# Substitutions in an antibody Fv directed at an Acidobacteriota protein

The target is a 6-phosphogluconate dehydrogenase NADP-binding domain-containing protein from unclassified Acidobacteriota.

Target sequence: MTRTPVGMIGLGIMGSAMSANLIKAGNDVIGYDILAKRRQAHRRAGGHIARSCSDVGSRASVVMSNRR

Starting Fv, with the heavy chain (HC) and light chain (LC) each numbered sequentially: VH: QVQLQQSGPELVRPGASVKMSCKASGYTFTNFAMHWVKQRPGQALEWIGMINTLNSSATLNQKFRGKATLNVDKSSNTAYMQLSSLTSEDSAVYYCARLLNFEAYWGQGTTLTVSS VL: DIQMTQSPASLSASVGETVTITCRASENIDDKLTWYQQKQGKSPQLLVYNADELAEGVPSRFSGSGSGTQFSLKINSLQPEDFGGYFCQHKSLGTWTFGGGTKLEVK

Predicted starting complex, target first:
Amino acid sequence: MTRTPVGMIGLGIMGSAMSANLIKAGNDVIGYDILAKRRQAHRRAGGHIARSCSDVGSRASVVMSNRR
Amino acid sequence: QVQLQQSGPELVRPGASVKMSCKASGYTFTNFAMHWVKQRPGQALEWIGMINTLNSSATLNQKFRGKATLNVDKSSNTAYMQLSSLTSEDSAVYYCARLLNFEAYWGQGTTLTVSS
Amino acid sequence: DIQMTQSPASLSASVGETVTITCRASENIDDKLTWYQQKQGKSPQLLVYNADELAEGVPSRFSGSGSGTQFSLKINSLQPEDFGGYFCQHKSLGTWTFGGGTKLEVK
Repeated sequence: MTRTPVGMIGLGIMGSAMSANLIKAGNDVIGYDILAKRRQAHRRAGGHIARSCSDVGSRASVVMSNRR
Repeated sequence: QVQLQQSGPELVRPGASVKMSCKASGYTFTNFAMHWVKQRPGQALEWIGMINTLNSSATLNQKFRGKATLNVDKSSNTAYMQLSSLTSEDSAVYYCARLLNFEAYWGQGTTLTVSS
Repeated sequence: DIQMTQSPASLSASVGETVTITCRASENIDDKLTWYQQKQGKSPQLLVYNADELAEGVPSRFSGSGSGTQFSLKINSLQPEDFGGYFCQHKSLGTWTFGGGTKLEVK
């Protein structure tokens, strides 16, 4: 059975912490943030980087959003 | 310090089943998935699968469906793998591992010998 | 399923030489390629993640490169402790596969 990734829009304090916990538990997380530094930290932690918010939506079955 | 302590070597007959264990310490067991990996002597590593240690949801490599069963006991911080219908092809070292992108912790391995 | 083809299967080299090991994926895996070192009788040790990021404590003579379907591990100025096994691994989307391995032996 193929697993689909969880989507994460916003990789600030809360989004990155939730993403890290999901990754530790064995999930794949595709994330996006407007800030390149946050995207780089997500990649280093094992996350997949989307090109945009819409890219997250098209690639994930469930999306979490950390609105500003 | 993260440690994964695996159960001792097993010598079993063809057709039997075996259950091996992996006791975790030094971290919150339910926060991290546990992986299982097979390595025959002189051969490559093969990923068997992983288990979500909080909810016991397992993902298996298709090759090991019907062969391997993964379980956990949260109260003892222990992951288990059962192998069924053993053949000589199942003779290998089996590792449990906590695998993340930037870090990996491996057990010492459990040697399984399937012999007539 | 994604297949990982690693080459060469074995390689002989002398201390001080530079060697390169390659790994090919059957489809695009972006940068989700990991390298492990495994000494005989020991558990694997993480060397490189995300194709080009060194794991903590790994000497700078190791370097990884590549993206998409073709990846390399380079070891500059081999030291005696570098001889042993090397494996690539793909980690993504519920699919985890290992390459066939390379045995690096002293000449």

All structures and effects described here come from computational prediction rather than measurement.

## HC N101L

HC Asn101, in CDR-H3, hydrogen-bonds to the backbone of target Arg43 and Arg44 and rests against Gly46. The N101L substitution reduces predicted affinity, and the starting design remains the incumbent. Leucine keeps the Gly46 contact, but its nonpolar side chain cannot form the hydrogen bonds, which probably explains the loss.

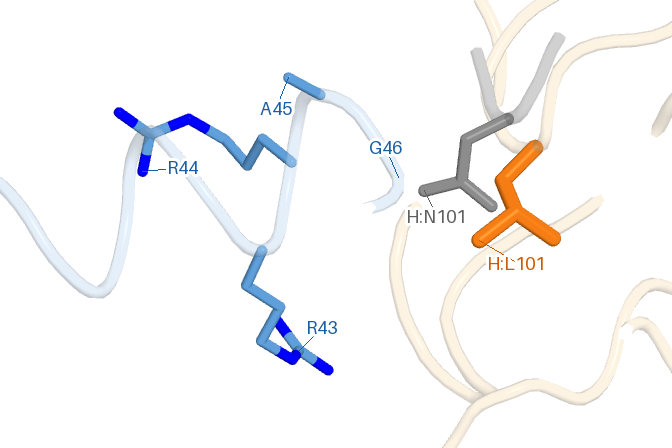
HC N101L beside target Arg43, Arg44, Ala45 and Gly46, with the old side chain gray, the new one orange and target residues blue. Each close-up shows one of several predicted models, with close polar atoms joined by dashes; the text counts only contacts that most of the models share.

## HC A33E/T59Q

HC Ala33 shares a backbone hydrogen bond with target Lys24 and contacts Ala25, while HC Thr59 lies against target Arg3. Given A33E/T59Q, the variant is expected to fall far short of the incumbent in binding. No reliable complex emerges. Glutamate may crowd a close backbone approach, but neither substitution can be singled out.

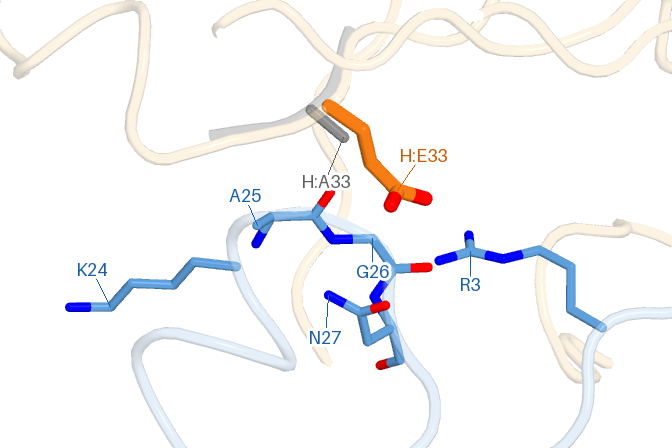
HC A33E, superimposed on the earlier pose, with target Arg3, Lys24, Ala25, Gly26 and Asn27.

## LC D31S

LC Asp31, in CDR-L1, forms a salt bridge with target Arg43. Following D31S, modelled binding is essentially unaltered, and the incumbent stands. Serine makes no persistent contact, and neighbouring LC Lys32 loses its hold on target Gly47 and His48. The salt bridge from this position appears dispensable.

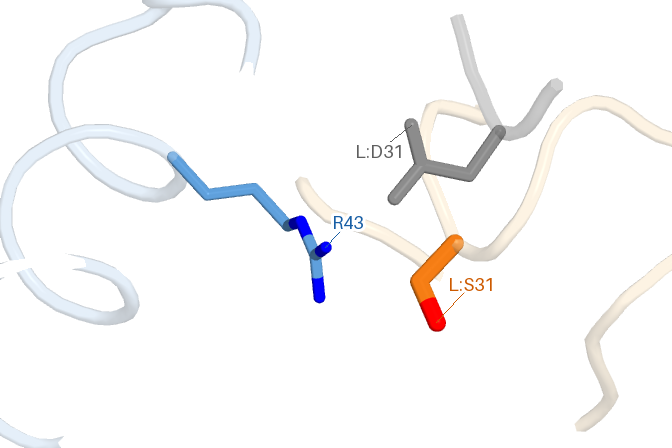
LC D31S beside target Arg43.

## LC N50V

LC Asn50, in CDR-L2, lies against target Arg43 and hydrogen-bonds with it. The N50V substitution is about neutral for predicted affinity and is not retained. Valine preserves the packing without the hydrogen bonds, and LC Asp52 loses its salt bridge to the same arginine. These polar contacts may add little, perhaps because water competes for them.

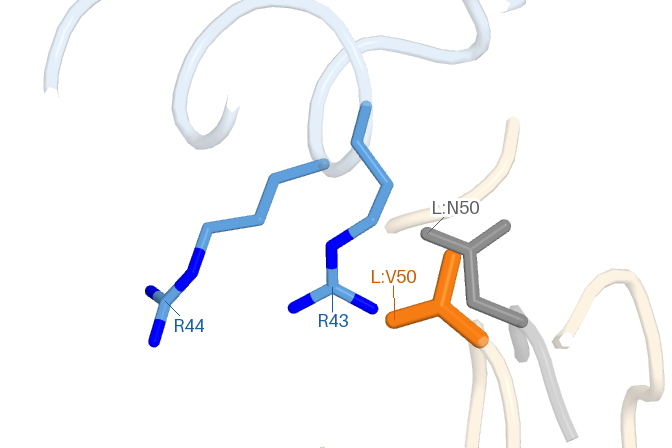
LC N50V with target Arg43 and Arg44.

## HC A33L/LC L93H

HC Ala33 adjoins target Lys24 and Ala25. LC Leu93, in CDR-L3, contacts target Pro5 and Asp28, and its backbone hydrogen-bonds to the latter. With A33L/L93H, the variant is expected to bind far less well than the incumbent. The Fv cannot be placed with confidence, so added bulk at HC 33 and added polarity at LC 93 both remain possible causes.

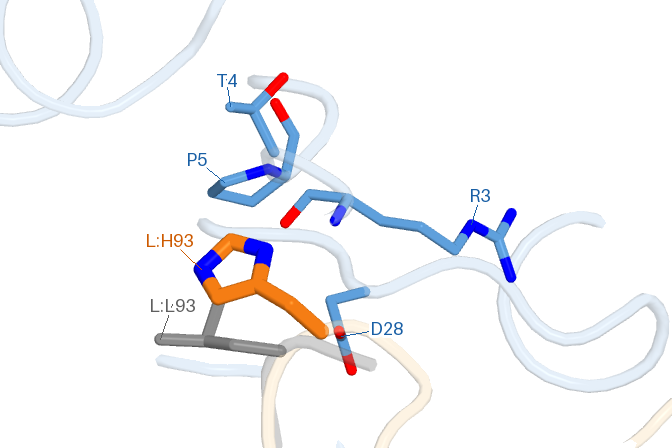
LC L93H, superimposed on the earlier pose, with target Arg3, Thr4, Pro5 and Asp28.

## LC S92D

LC Ser92 only grazes target Asp28 and His48. After S92D, computed binding is much the same, and serine stays. The aspartate finds no steady partner, consistent with a peripheral position, and a few contacts with target Arg43 and Pro5 lapse elsewhere without evident cost.

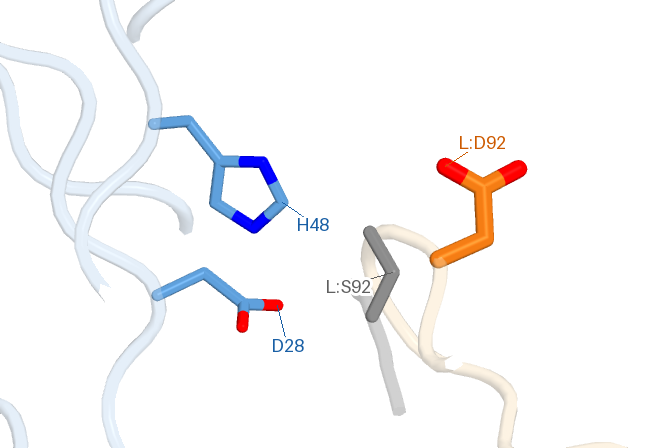
LC S92D with target Asp28 and His48.

## HC N31W/LC D31Q

HC Asn31 brushes target Lys24 and Ala25, while LC Asp31 pairs with target Arg43. The N31W/D31Q substitutions are together roughly neutral for predicted affinity, leaving the incumbent in place. Tryptophan gains no real packing despite its size, and glutamine scarcely reaches the arginine. Again, the salt bridge seems unnecessary.

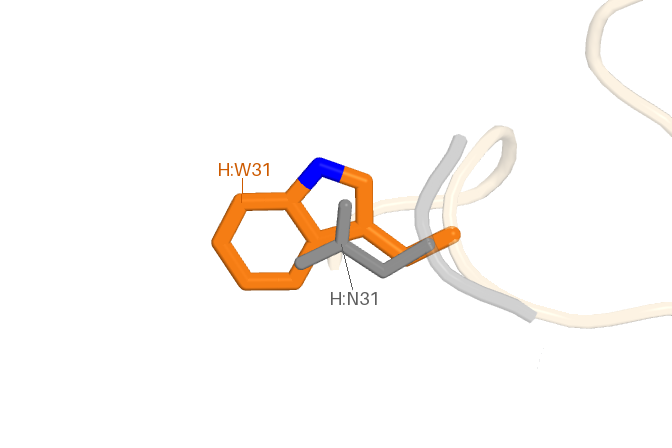
HC N31W, with no target residue near enough to be drawn.

## LC K32N/L93R

LC Lys32 hydrogen-bonds to the backbone of target Gly47 and lies against His48, while LC Leu93 covers target Pro5 and Asp28. Given K32N/L93R, the variant is expected to fall short of the incumbent in binding. Asparagine bonds to His48 instead, arginine keeps only the backbone bond to Asp28, and HC Asn101 loses its hydrogen bonds. Reduced packing at either position could contribute.

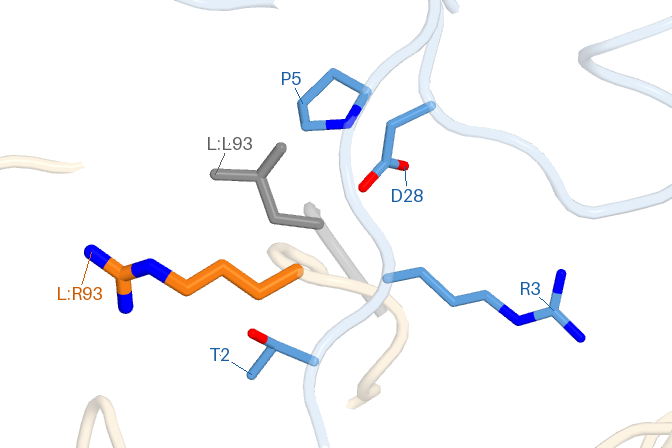
LC L93R with target Thr2, Arg3, Pro5 and Asp28.

## LC L93F

LC Leu93 presents an aliphatic side chain to target Pro5 and Asp28. The L93F substitution enhances predicted affinity, and this design becomes the incumbent. Phenylalanine keeps the backbone bond to Asp28 and packs against both Pro5 and target His48. Its broad hydrophobic face probably spans these two rings better than leucine can.

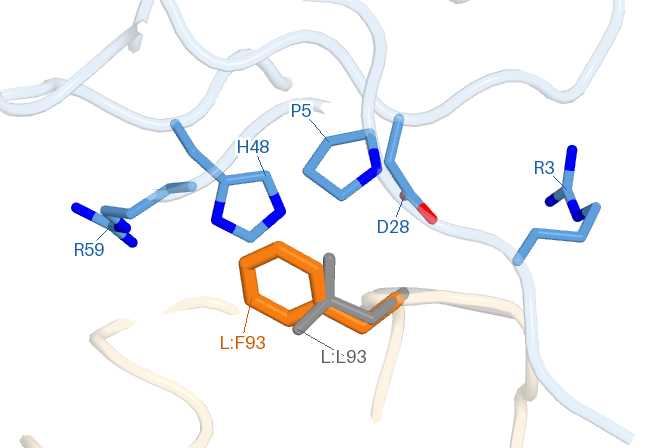
LC L93F with target Arg3, Pro5, Asp28, His48 and Arg59.

## HC F32Y/LC F93S

HC Phe32 rests on target Lys24, and LC Phe93 on target Pro5 and His48. Following F32Y/F93S, modelled binding is reduced. Tyrosine preserves the Lys24 contact, whereas serine lies against target Asn27 and Asp28, and LC Gly94 loses its backbone bond to that aspartate. Removal of the LC ring is the likelier cause, although it is not isolated here.

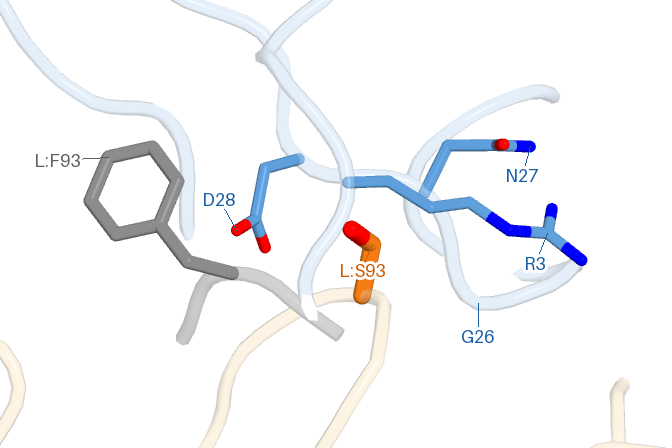
LC F93S with target Arg3, Gly26, Asn27 and Asp28, the earlier binder superimposed on the new pose.

## LC D31N/K91R

LC Asp31 bridges to target Arg43, while LC Lys91 has no persistent target contact. Given D31N/K91R, the variant is expected to surpass the incumbent in binding, and both substitutions are carried forward. LC Asn31 packs against Arg43, and LC Asp30 takes over the salt bridge. LC Asn50 shifts its hydrogen bonding to the backbone of target Arg44, and HC Leu100 reaches target Ile23. LC Arg91 still has no steady partner on the target, so any contribution is presumably indirect. The rearrangement may explain the gain, but neither substitution can be credited alone.

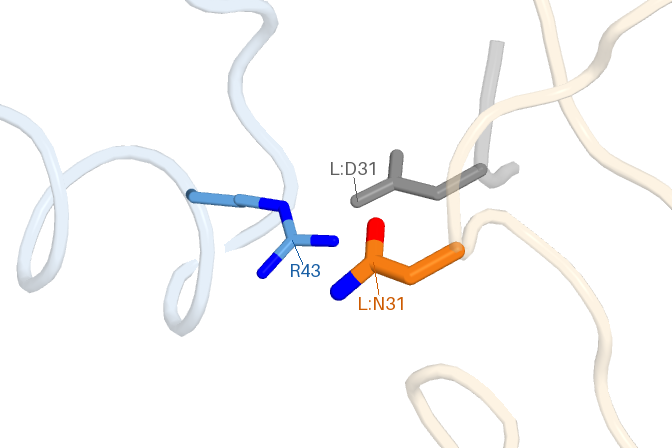
LC D31N beside target Arg43.

## LC K32N

LC Lys32 now lies along target Gly46 and His48 and bonds to the Gly47 backbone, close to the like charge of Arg43. The K32N substitution reduces predicted affinity. Asparagine hydrogen-bonds to Arg43 but gives up the loop contacts, and the LC Asp30 salt bridge disappears. The reach of lysine apparently outweighs any repulsion.

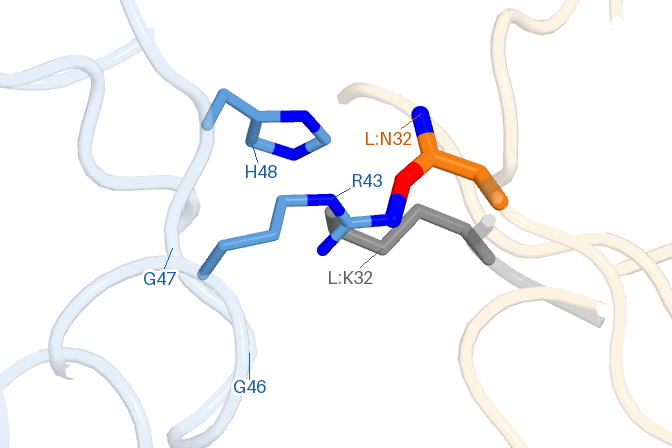
LC K32N with target Arg43, Gly46, Gly47 and His48.

## LC T95L

LC Thr95 makes glancing contact with target Met1. Following T95L, computed binding is practically unaltered, and threonine is kept. Leucine merely skims target Thr2, suggesting that the chain terminus offers it little surface to bury.

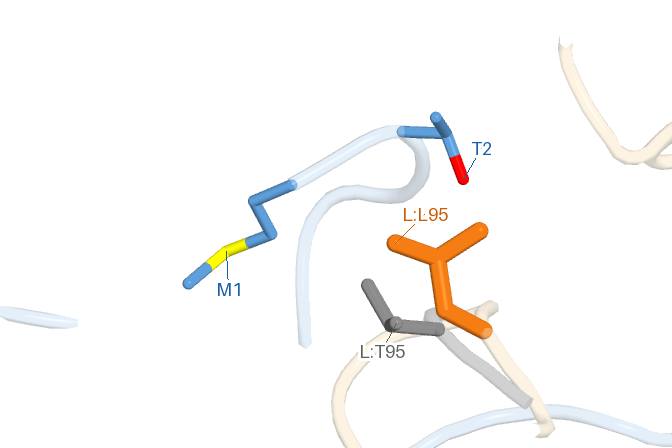
LC T95L with target Met1 and Thr2.

## LC D30K/K32V

LC Asp30 pairs with target Arg43, and LC Lys32 engages the target loop from Gly46 to His48. With D30K/K32V, the variant is expected to trail the incumbent in binding by a wide margin. The new lysine sets a positive charge against Arg43, while valine loses the loop and hardly meets the arginine. Both changes plausibly hurt, and a new bond from LC Arg91 to the target Gly46 backbone does not compensate.

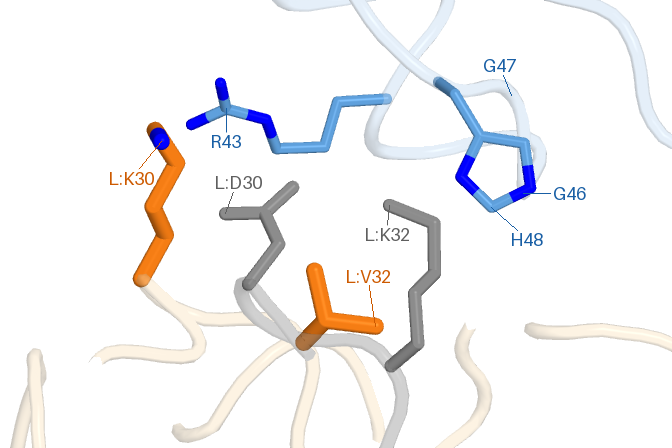
LC D30K/K32V with target Arg43, Gly46, Gly47 and His48.

## LC F93H

In the incumbent, LC Phe93 packs against target Pro5, Asp28, Ile30 and His48, and its backbone bonds to Asp28. The F93H substitution sharply reduces predicted affinity. No dependable arrangement remains to inspect, but the smaller, more polar ring probably suits this partly hydrophobic patch poorly.

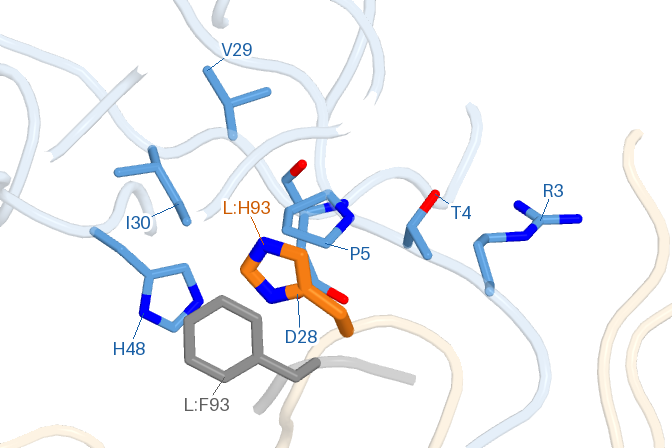
LC F93H, superimposed on the earlier pose, with target Arg3, Thr4, Pro5, Asp28, Val29, Ile30 and His48.

## LC W96R

LC Trp96, in CDR-L3, makes no sustained contact with the target. Following W96R, modelled binding is enhanced, and this design becomes the incumbent. Arginine forms a salt bridge with target Asp28. This charge pair probably outweighs the contacts lost, which include the backbone bond from LC Phe93 to the same aspartate.

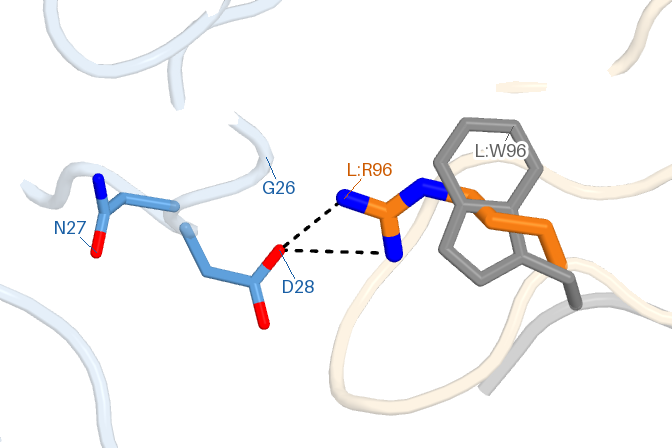
LC W96R with target Gly26, Asn27 and Asp28.

## LC D31N/K91R/L93F/W96R and the preferences of the target

The best design overall carries LC D31N/K91R/L93F/W96R with an unchanged HC. It is predicted to bind far better than the starting Fv, through a confidently modelled interface.

Final sequence: VH: QVQLQQSGPELVRPGASVKMSCKASGYTFTNFAMHWVKQRPGQALEWIGMINTLNSSATLNQKFRGKATLNVDKSSNTAYMQLSSLTSEDSAVYYCARLLNFEAYWGQGTTLTVSS VL: DIQMTQSPASLSASVGETVTITCRASENIDNKLTWYQQKQGKSPQLLVYNADELAEGVPSRFSGSGSGTQFSLKINSLQPEDFGGYFCQHRSFGTRTFGGGTKLEVK

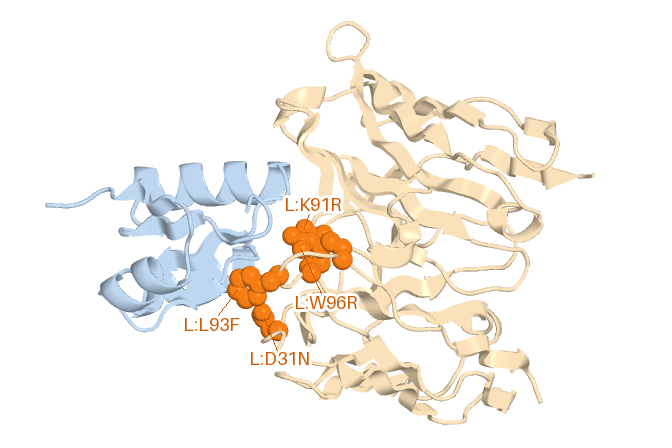
The final complex, with the target pale blue, the binder pale orange and the side chains that differ from the start as orange spheres.

The predictions favor a large hydrophobic ring at LC 93, covering target Pro5, Ile30 and His48, and arginine at LC 96 opposite target Asp28. They also favor the long lysine at LC 32 along the target loop from Gly46 to His48, and a hydrogen-bonding asparagine at HC 101 beside the target Arg44 backbone. Around target Arg43, the preferred arrangement has an acid at LC 30 and asparagine at LC 31, the latter tested only together with LC Arg91. HC Phe32, Ala33 and Leu100 hold target Lys24 in both the starting and final complexes.

The changes to avoid are histidine, and probably other polar residues, at LC 93, shorter side chains at LC 32, and leucine at HC 101. Larger residues at HC 33 and a positive charge at LC 30 are also suspect, although both appear only in paired substitutions. The replacements tried at HC 31 and LC 50, 92 and 95 offer no predicted gain.